Target, a DUF3783 domain-containing protein from Bacillota (possibly a single domain of it): MAQIILTFGLGKEKIKVVRSIAQKNRIQIKEISRKDYNQKLGAIAGIQGFAKEKVIYNGPDFPLEMIVFSGIDSAQIDSFLADYKQTGAQTVPLKAIITPQNIFWTVEALFKELWKEHLHFLPE

Starting design, a 64-residue minibinder: ESLFFRFMEKIARKKGLSFKPMTKEELKRFKEYAFRVIKIYKEKGDYKGLEAFLKQFGPYLLLD

The two are predicted to dock like this:
């Protein structure tokens, strides 16, 4: 089953929480390092038909933490989010699912889109 | 623009998830890719992999 949670730059406390919840629900977790930020989401999620690029990412780190869910249905996401909230840990600001649209995007491209959306909804 | 994608966007945003509706061109690109993947799984006899792929992406293959 291709059920996986991808994490990007989570702090130590947040990653511990995410790992605990993923283990409880038997969902694979994968921490994605900065070197792979030029890779397509389909590749890092292990989805058929995607290969990793040989060139590593040399750009800046991301200023915000991000989680991406792959192959995890709506009820499972609800359970994850409820369990996460119950821990009292600070919210991860950027969250997405893998879709037919973003499966072709690089990690960096996804981050930029989510960051743009995040800034749009900030209070003025 | 499909009411299905607008509905999915609304649900995703209630959960704090990013979701962006697809254009028809993006959906066509995905369908072409997805049918190639389905063919690969069938040729390999990997029906468990095919089932997982369809669980994740199957609903999108039914859209116009």
């Amino acid at each position: 089953m291709a059920q996986i949670i991808l994490t990007f730059g989570l702090g130590k406390e947040k990653i511990k929480v995410v790992r605990s919840i993923a283990q409880k629900n038997r969902i694979q977790i994968k921490e994605i390092s900065r070197k792979d930020y030029n890779q397509k989401l389909g590749a890092i999620a292990g989805i058929q038909g995607f290969a990793k690029e040989k060139v590593i990412y040399n750009g800046p780190d991301f200023p915000l933490e991000m989680i991406v869910f792959s192959g995890i249905d709506s009820a499972q996401i609800d359970s994850f989010l409820a369990d996460y909230k119950q821990t009292g840990a600070q919210t991860v600001p950027l969250k997405a699912i893998i879709t037919p649209q973003n499966i072709f995007w690089t990690v960096e491209a996804l981050f930029k889109e989510l960051w743009k959306e995040h800034l749009h909804f900030l209070p003025e | 623009e499909s009411l299905f994608f607008r509905f999915m966007e609304k649900i995703a945003r209630k959960k704090g998830l990013s979701f962006k509706p697809m254009t028809k061109e993006e959906l066509k690109r995905f369908k072409e890719y997805a049918f190639r993947v389905i063919k690969i799984y069938k040729e390999k006899g990997d029906y468990k992999g095919l089932e997982a792929f369809l669980k994740q992406f199957g609903p999108y293959l039914l859209l116009d």

The site combined hydrophobic surfaces with polar and charged neighbours. The binder's loop after helix 1 ran along a target strand, pairing backbones with the target's K95 and reaching its F69, I77 and I97. Binder helices 2 and 3 covered the target's P100, Q101, I103 and F104, along with the target loop from I47 to F50, while helix 1 met the target's S74 and D78. All structures and binding effects here were computed, and experiments would be needed to confirm them. Each step was made on the incumbent, the best design up to that point, and judged against it.

The first step, L17A in the binder's loop, was expected to hurt. The leucine had rested against the target's F69, I77 and K95, whereas alanine only grazed its I97. The binder moved on the target: its K15 lost the links to target S74 and D78, and its S18 lost the backbone pairing with target K95. This suggested that the leucine's bulk helped seat the whole segment, and L17 stayed.

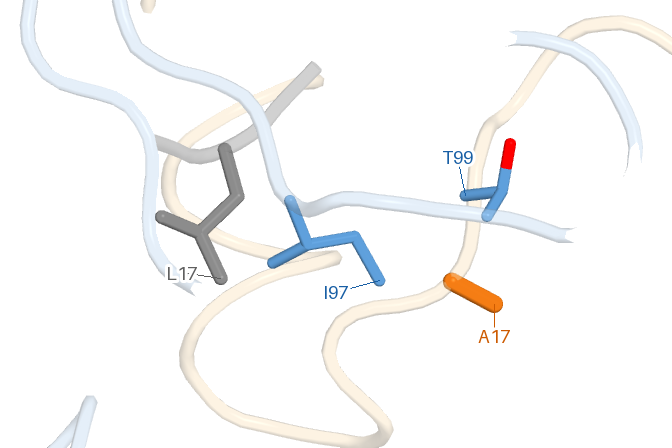
L17A is shown near target I97 and T99, with the old binder laid onto the new pose, the old side chain in gray, the new one in orange and target residues in blue. Dashes in these pictures mark polar contacts in a single prediction; the text follows the consensus of the predictions, so the two can differ.

R29Q, in helix 2, scored about level with the incumbent and was not kept. The arginine had touched the target's F104 while sitting close to another positive charge, target K40. Glutamine preserved the F104 contact and removed the pairing of like charges, so that repulsion was probably a minor cost.

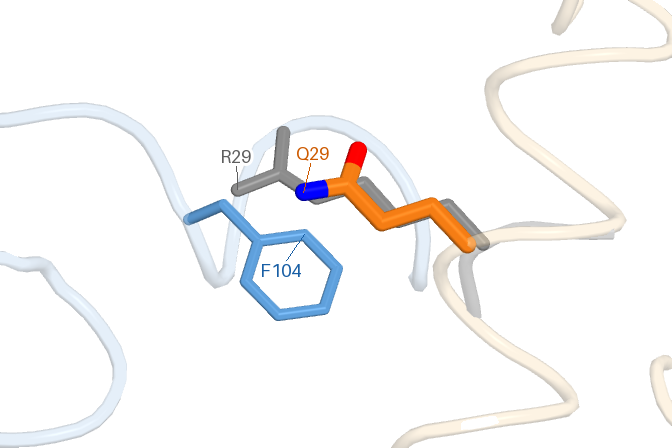
R29Q is shown beside target F104.

Y33W, also in helix 2, was inferior by the score. The tyrosine had lain against the target's F50, I103 and F104 and hydrogen-bonded to the backbone of its Q48. Tryptophan kept the nonpolar contacts and reached target I47, but the hydrogen bond disappeared, as did the contact between binder F53 and I47. The larger ring apparently did not make up for these losses, and the change was dropped.

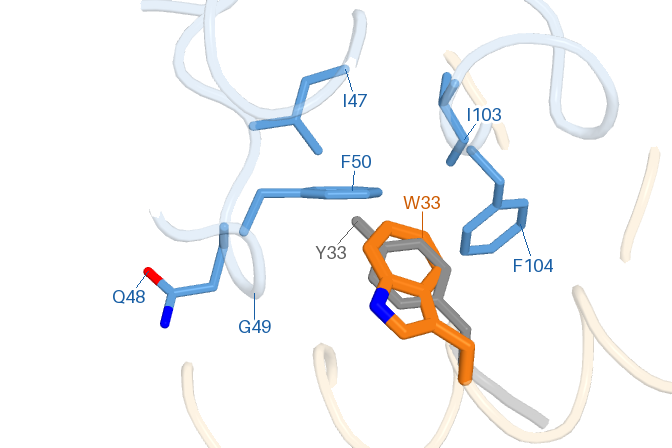
Y33W is shown among target I47, Q48, G49, F50, I103 and F104.

F5E, in helix 1, was expected to help, and this variant became the incumbent. Neither residue had a lasting contact with the target. Elsewhere, binder R29 was no longer close to target K40, while binder F19 and F53 lost touch with target I97 and I47, respectively. These contacts did not readily explain the gain. A charged side chain may simply have suited this position away from the interface better than an aromatic ring.

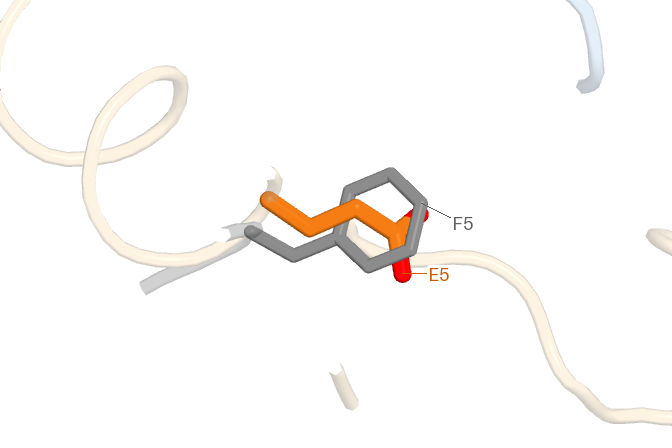
F5E is shown with no target residue close enough to draw.

Made together in helix 3, F57A and Y60F were far inferior by the score, and neither was kept. F57 had lain against the target's I47, P100 and I103, and Y60 against the same proline. The variant could not be placed reliably on the target, so its contacts were unknown. Removing the F57 ring from a hydrophobic patch seemed the likelier cause, but the step did not separate the two changes.

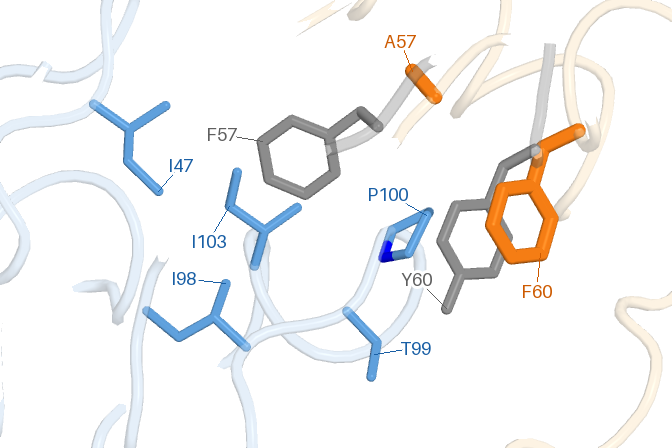
F57A and Y60F are shown near target I47, I98, T99, P100 and I103, with the variant laid onto the earlier design's pose.

K20T, in the loop, was expected to make little difference, and the incumbent stood. The lysine had formed a salt bridge with the target's E113, while the shorter, neutral threonine only brushed its Q101 and E117. Binder F57 gained a contact with target I98. In this background, the salt bridge appeared dispensable.

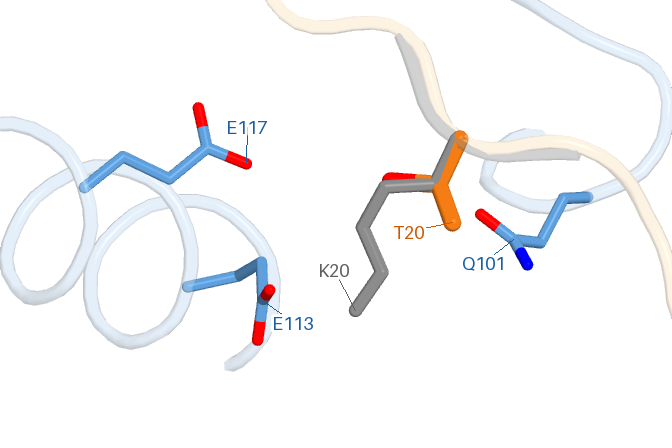
K20T is shown with target Q101, E113 and E117.

The loop change G16Q came out inferior by the score and was set aside. Glycine and glutamine both made only glancing contact with the target's K95. Binder K15 gained contacts with target I77 and L81, and binder F57 with target I98, so the interface offered no clear reason for the decline. Glycine can adopt backbone angles that are costly for other residues, which may have mattered at the exit from helix 1.

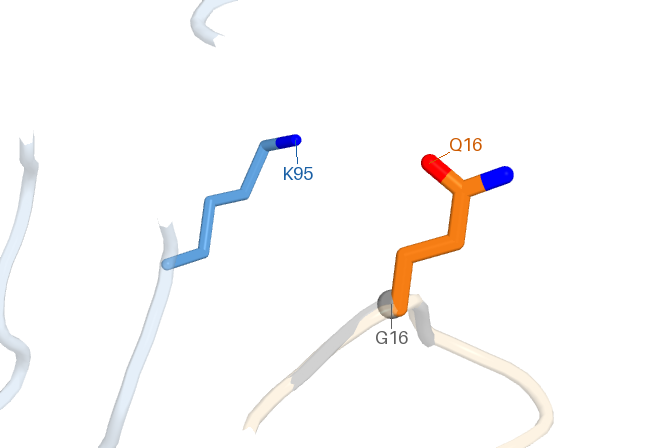
G16Q is shown beside target K95.

Y47E, in the binder's helix 3, was superior by the score and joined F5E in the incumbent. The position did not engage the target consistently before or after. Binder Q56 lost its contacts with target S70 and G71, and binder F57 its contact with target I47, which left the gain unexplained. As with F5E, glutamate had replaced an aromatic residue outside the interface, so the benefit may have arisen within the binder itself.

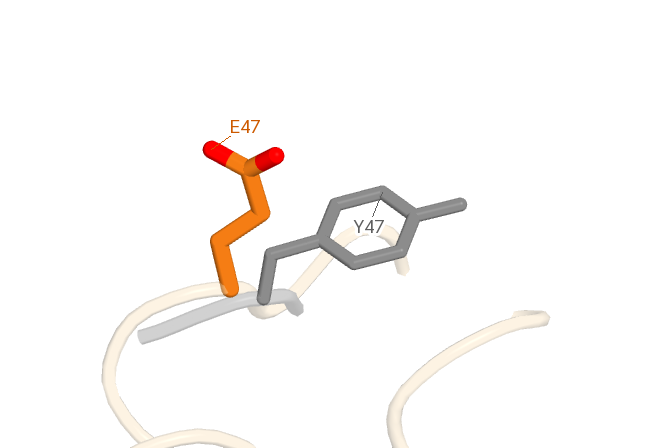
Y47E is shown with no target residue near enough to include.

With F7Y, in helix 1, the score was essentially unchanged, and phenylalanine was retained. Neither ring held a contact with the target, although binder I40 picked up one with target Q48. An added hydroxyl away from the interface seemed to matter little.

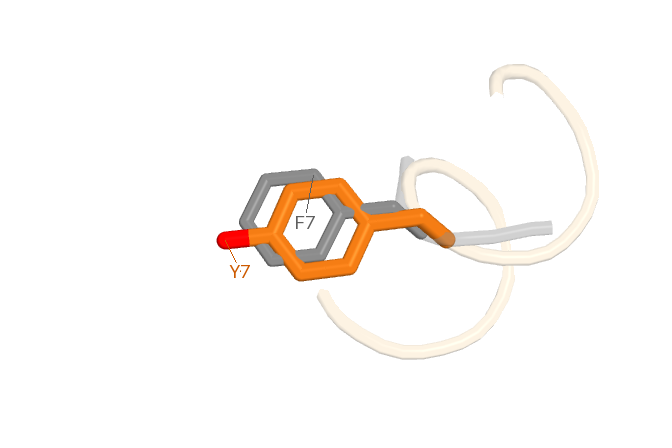
F7Y is shown without target residues, as none lay close enough.

L17A, now made on the incumbent carrying both new glutamates, was expected to hurt badly. The leucine had nestled among the target's F69, I77, K95 and A96, and alanine held on to none of them. The binder again shifted, losing the hydrogen bond from its K15 to target S74, the backbone pairing of its S18 with target K95, and the contact of its F19 with target T99. New contacts from binder F30, Q56 and F57 evidently did not compensate, and the leucine remained.

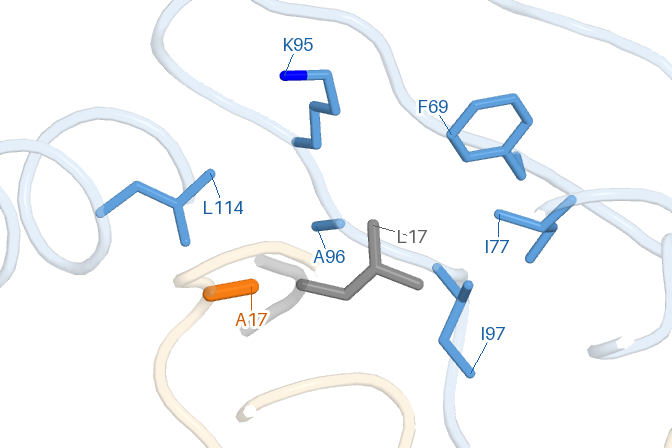
L17A is shown among target F69, I77, K95, A96, I97 and L114.

I11K, in helix 1, was expected neither to help nor to hurt, and was not adopted. Isoleucine had only skimmed the target's S74, whereas lysine formed a hydrogen bond with it. Such a bond from a flexible side chain must compete with water, which may be why it brought no clear benefit.

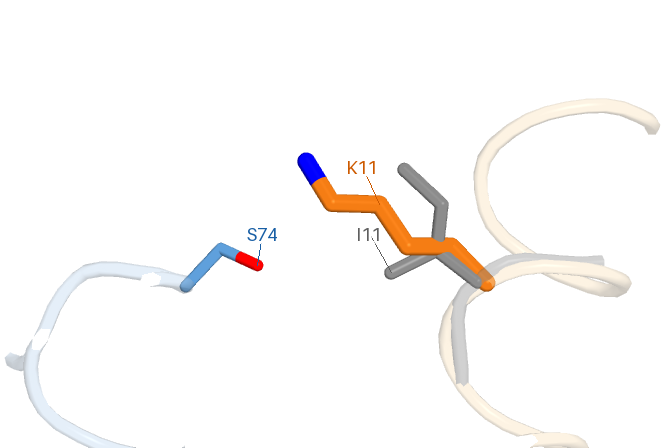
I11K is shown beside target S74.

Pairing I11K with the loop change F19Y left the score about where it was. This time the lysine leaned on target S74 without a hydrogen bond, and tyrosine met target T99 just as phenylalanine had. The new hydroxyl found no evident partner, and neither change was carried forward.

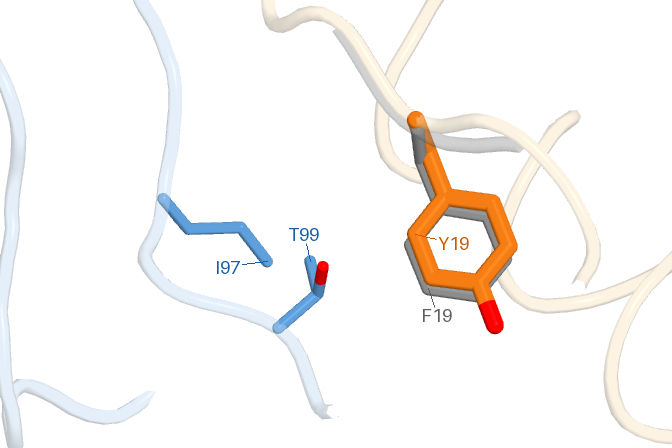
F19Y is shown with target I97 and T99.

G49L, in the binder's helix 3, was expected to hurt. Leucine, like glycine, scarcely reached the target's M1. Binder K15 gained a contact with target L81, and binder Q56 recovered those with target S70 and G71, so the contacts did not account for the result. Possibly the change added a hydrophobic group with nowhere to be buried. Glycine stayed.

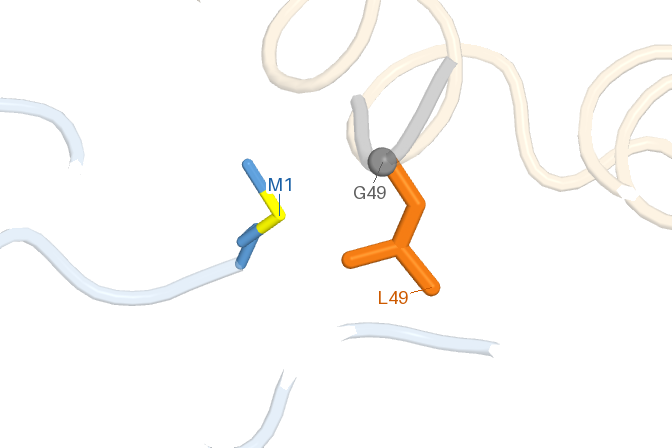
Binder G49L is shown near target M1.

Y33F, in helix 2, was markedly inferior by the score and was discarded. The ring still lay against the target's F50, I103 and F104 and now touched its G49, but without the hydroxyl it could not bond to the backbone of target Q48. Added contacts from binder F30, I40 and F57 did not rescue it. Since tryptophan had lost the same bond and also fared worse, the hydroxyl was probably what set tyrosine apart.

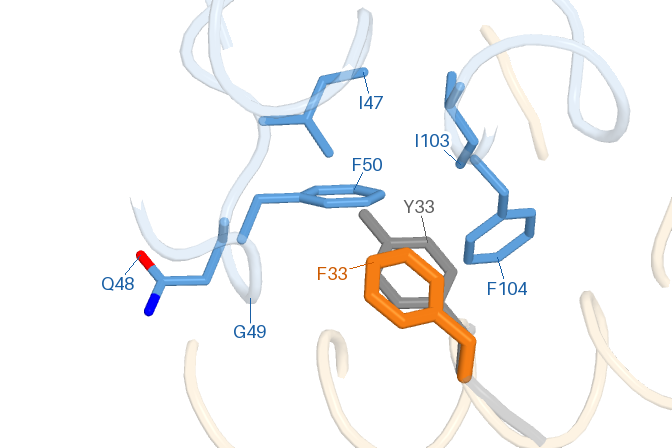
Y33F is shown among target I47, Q48, G49, F50, I103 and F104.

K20T, repeated with Y47E now in place, was expected to hurt severely. The loop lost its salt bridge to target E113, and threonine instead touched target Q101 and hydrogen-bonded to target E117. Binder Q56 regained target S70 and G71, while binder F57 exchanged target M1 for I47. The same salt bridge had been lost earlier at no apparent cost, so its removal alone could not explain the drop. The effect seemed to depend on the background, and lysine was retained.

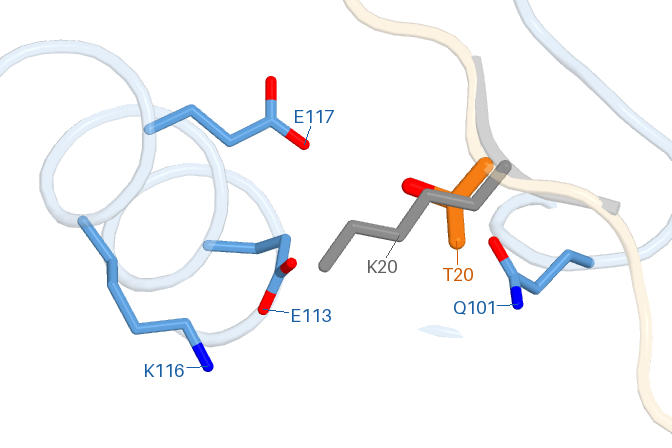
K20T is shown with target Q101, E113, K116 and E117.

A12L in helix 1 and F35Y in helix 2 were together superior by the score, and both entered the incumbent. Alanine had made no lasting contact, but leucine reached I97 on the target's strand. Position 35 stayed off the interface with either ring. Binder R13 also gained a salt bridge to target E117, while binder Q56 and F57 gained contacts with target G71 and I98, respectively. Better hydrophobic cover of I97 was a plausible contributor, though neither change was tested alone.

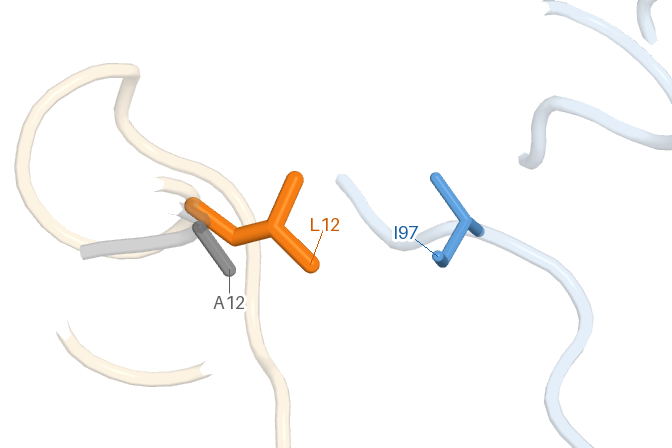
A12L is shown beside target I97.

L17M in the loop and F30Y in helix 2 were jointly expected to hurt a great deal, and were rejected. Methionine kept the leucine's partners, target F69, I77, K95 and A96, and added I97. Tyrosine at position 30 kept target P100 but lost target F104. Binder S18 also parted from target L114, while binder A52 met target M1. Either methionine's flexibility or a hydroxyl beside a nonpolar patch could have been responsible.

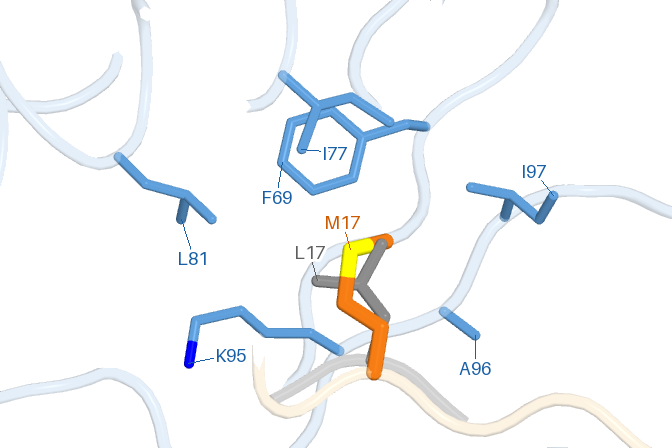
L17M is shown among target F69, I77, L81, K95, A96 and I97.

L17K, in the loop, was far inferior by the score, and the incumbent held. Lysine left the leucine's site at target F69, I77, K95 and A96 and lay against target F121 as the binder repositioned. Binder L12 lost target I97, binder R13 its salt bridge to target E117, and binder S18 its backbone pairing with target K95. A charged group was presumably ill suited to so nonpolar a site.

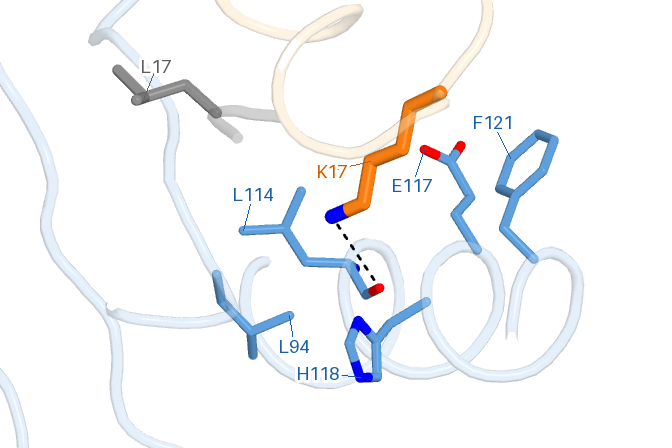
L17K is shown near target L94, L114, E117, H118 and F121, with the old binder laid onto the new pose.

The best design overall carried F5E, A12L, F35Y and Y47E. It was far superior to the starting design by the score, and its interface was predicted with confidence.

Its sequence: ESLFERFMEKILRKKGLSFKPMTKEELKRFKEYAYRVIKIYKEKGDEKGLEAFLKQFGPYLLLD

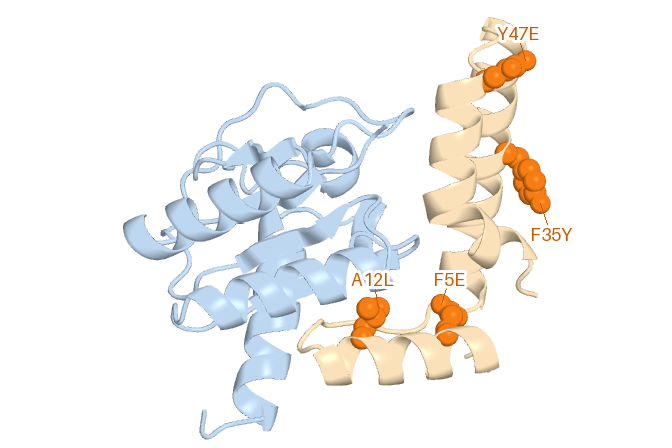
The whole final complex is shown with the target in pale blue, the binder in pale orange and the side chains that differ from the start as orange spheres.

Against this target, the predictions favored a loop held along the target's strand, with leucine at binder position 17 against target F69, I77, K95 and A96, and the binder's S18 backbone paired with K95. They also favored tyrosine at binder position 33, offering a ring to target F50, I103 and F104 and a hydroxyl to the backbone of target Q48. The binder's aromatic F30, F57 and Y60 surrounded target P100 and appeared worth preserving, although each was changed only as part of a pair.

Around that core, the favored design placed binder L12 on target I97, a change that arrived with F35Y, and matched the target's acidic E117 and D78 with the binder's basic R13 and K15. Lysine was the safer choice at binder position 20, and glutamate was preferred to the original aromatics at positions 5 and 47, away from the interface. The predictions argued against a small or charged residue at binder position 17, against giving up the hydroxyl at 33, and against replacing the glycines at 16 and 49 with the larger residues tried, even where the change added contacts elsewhere.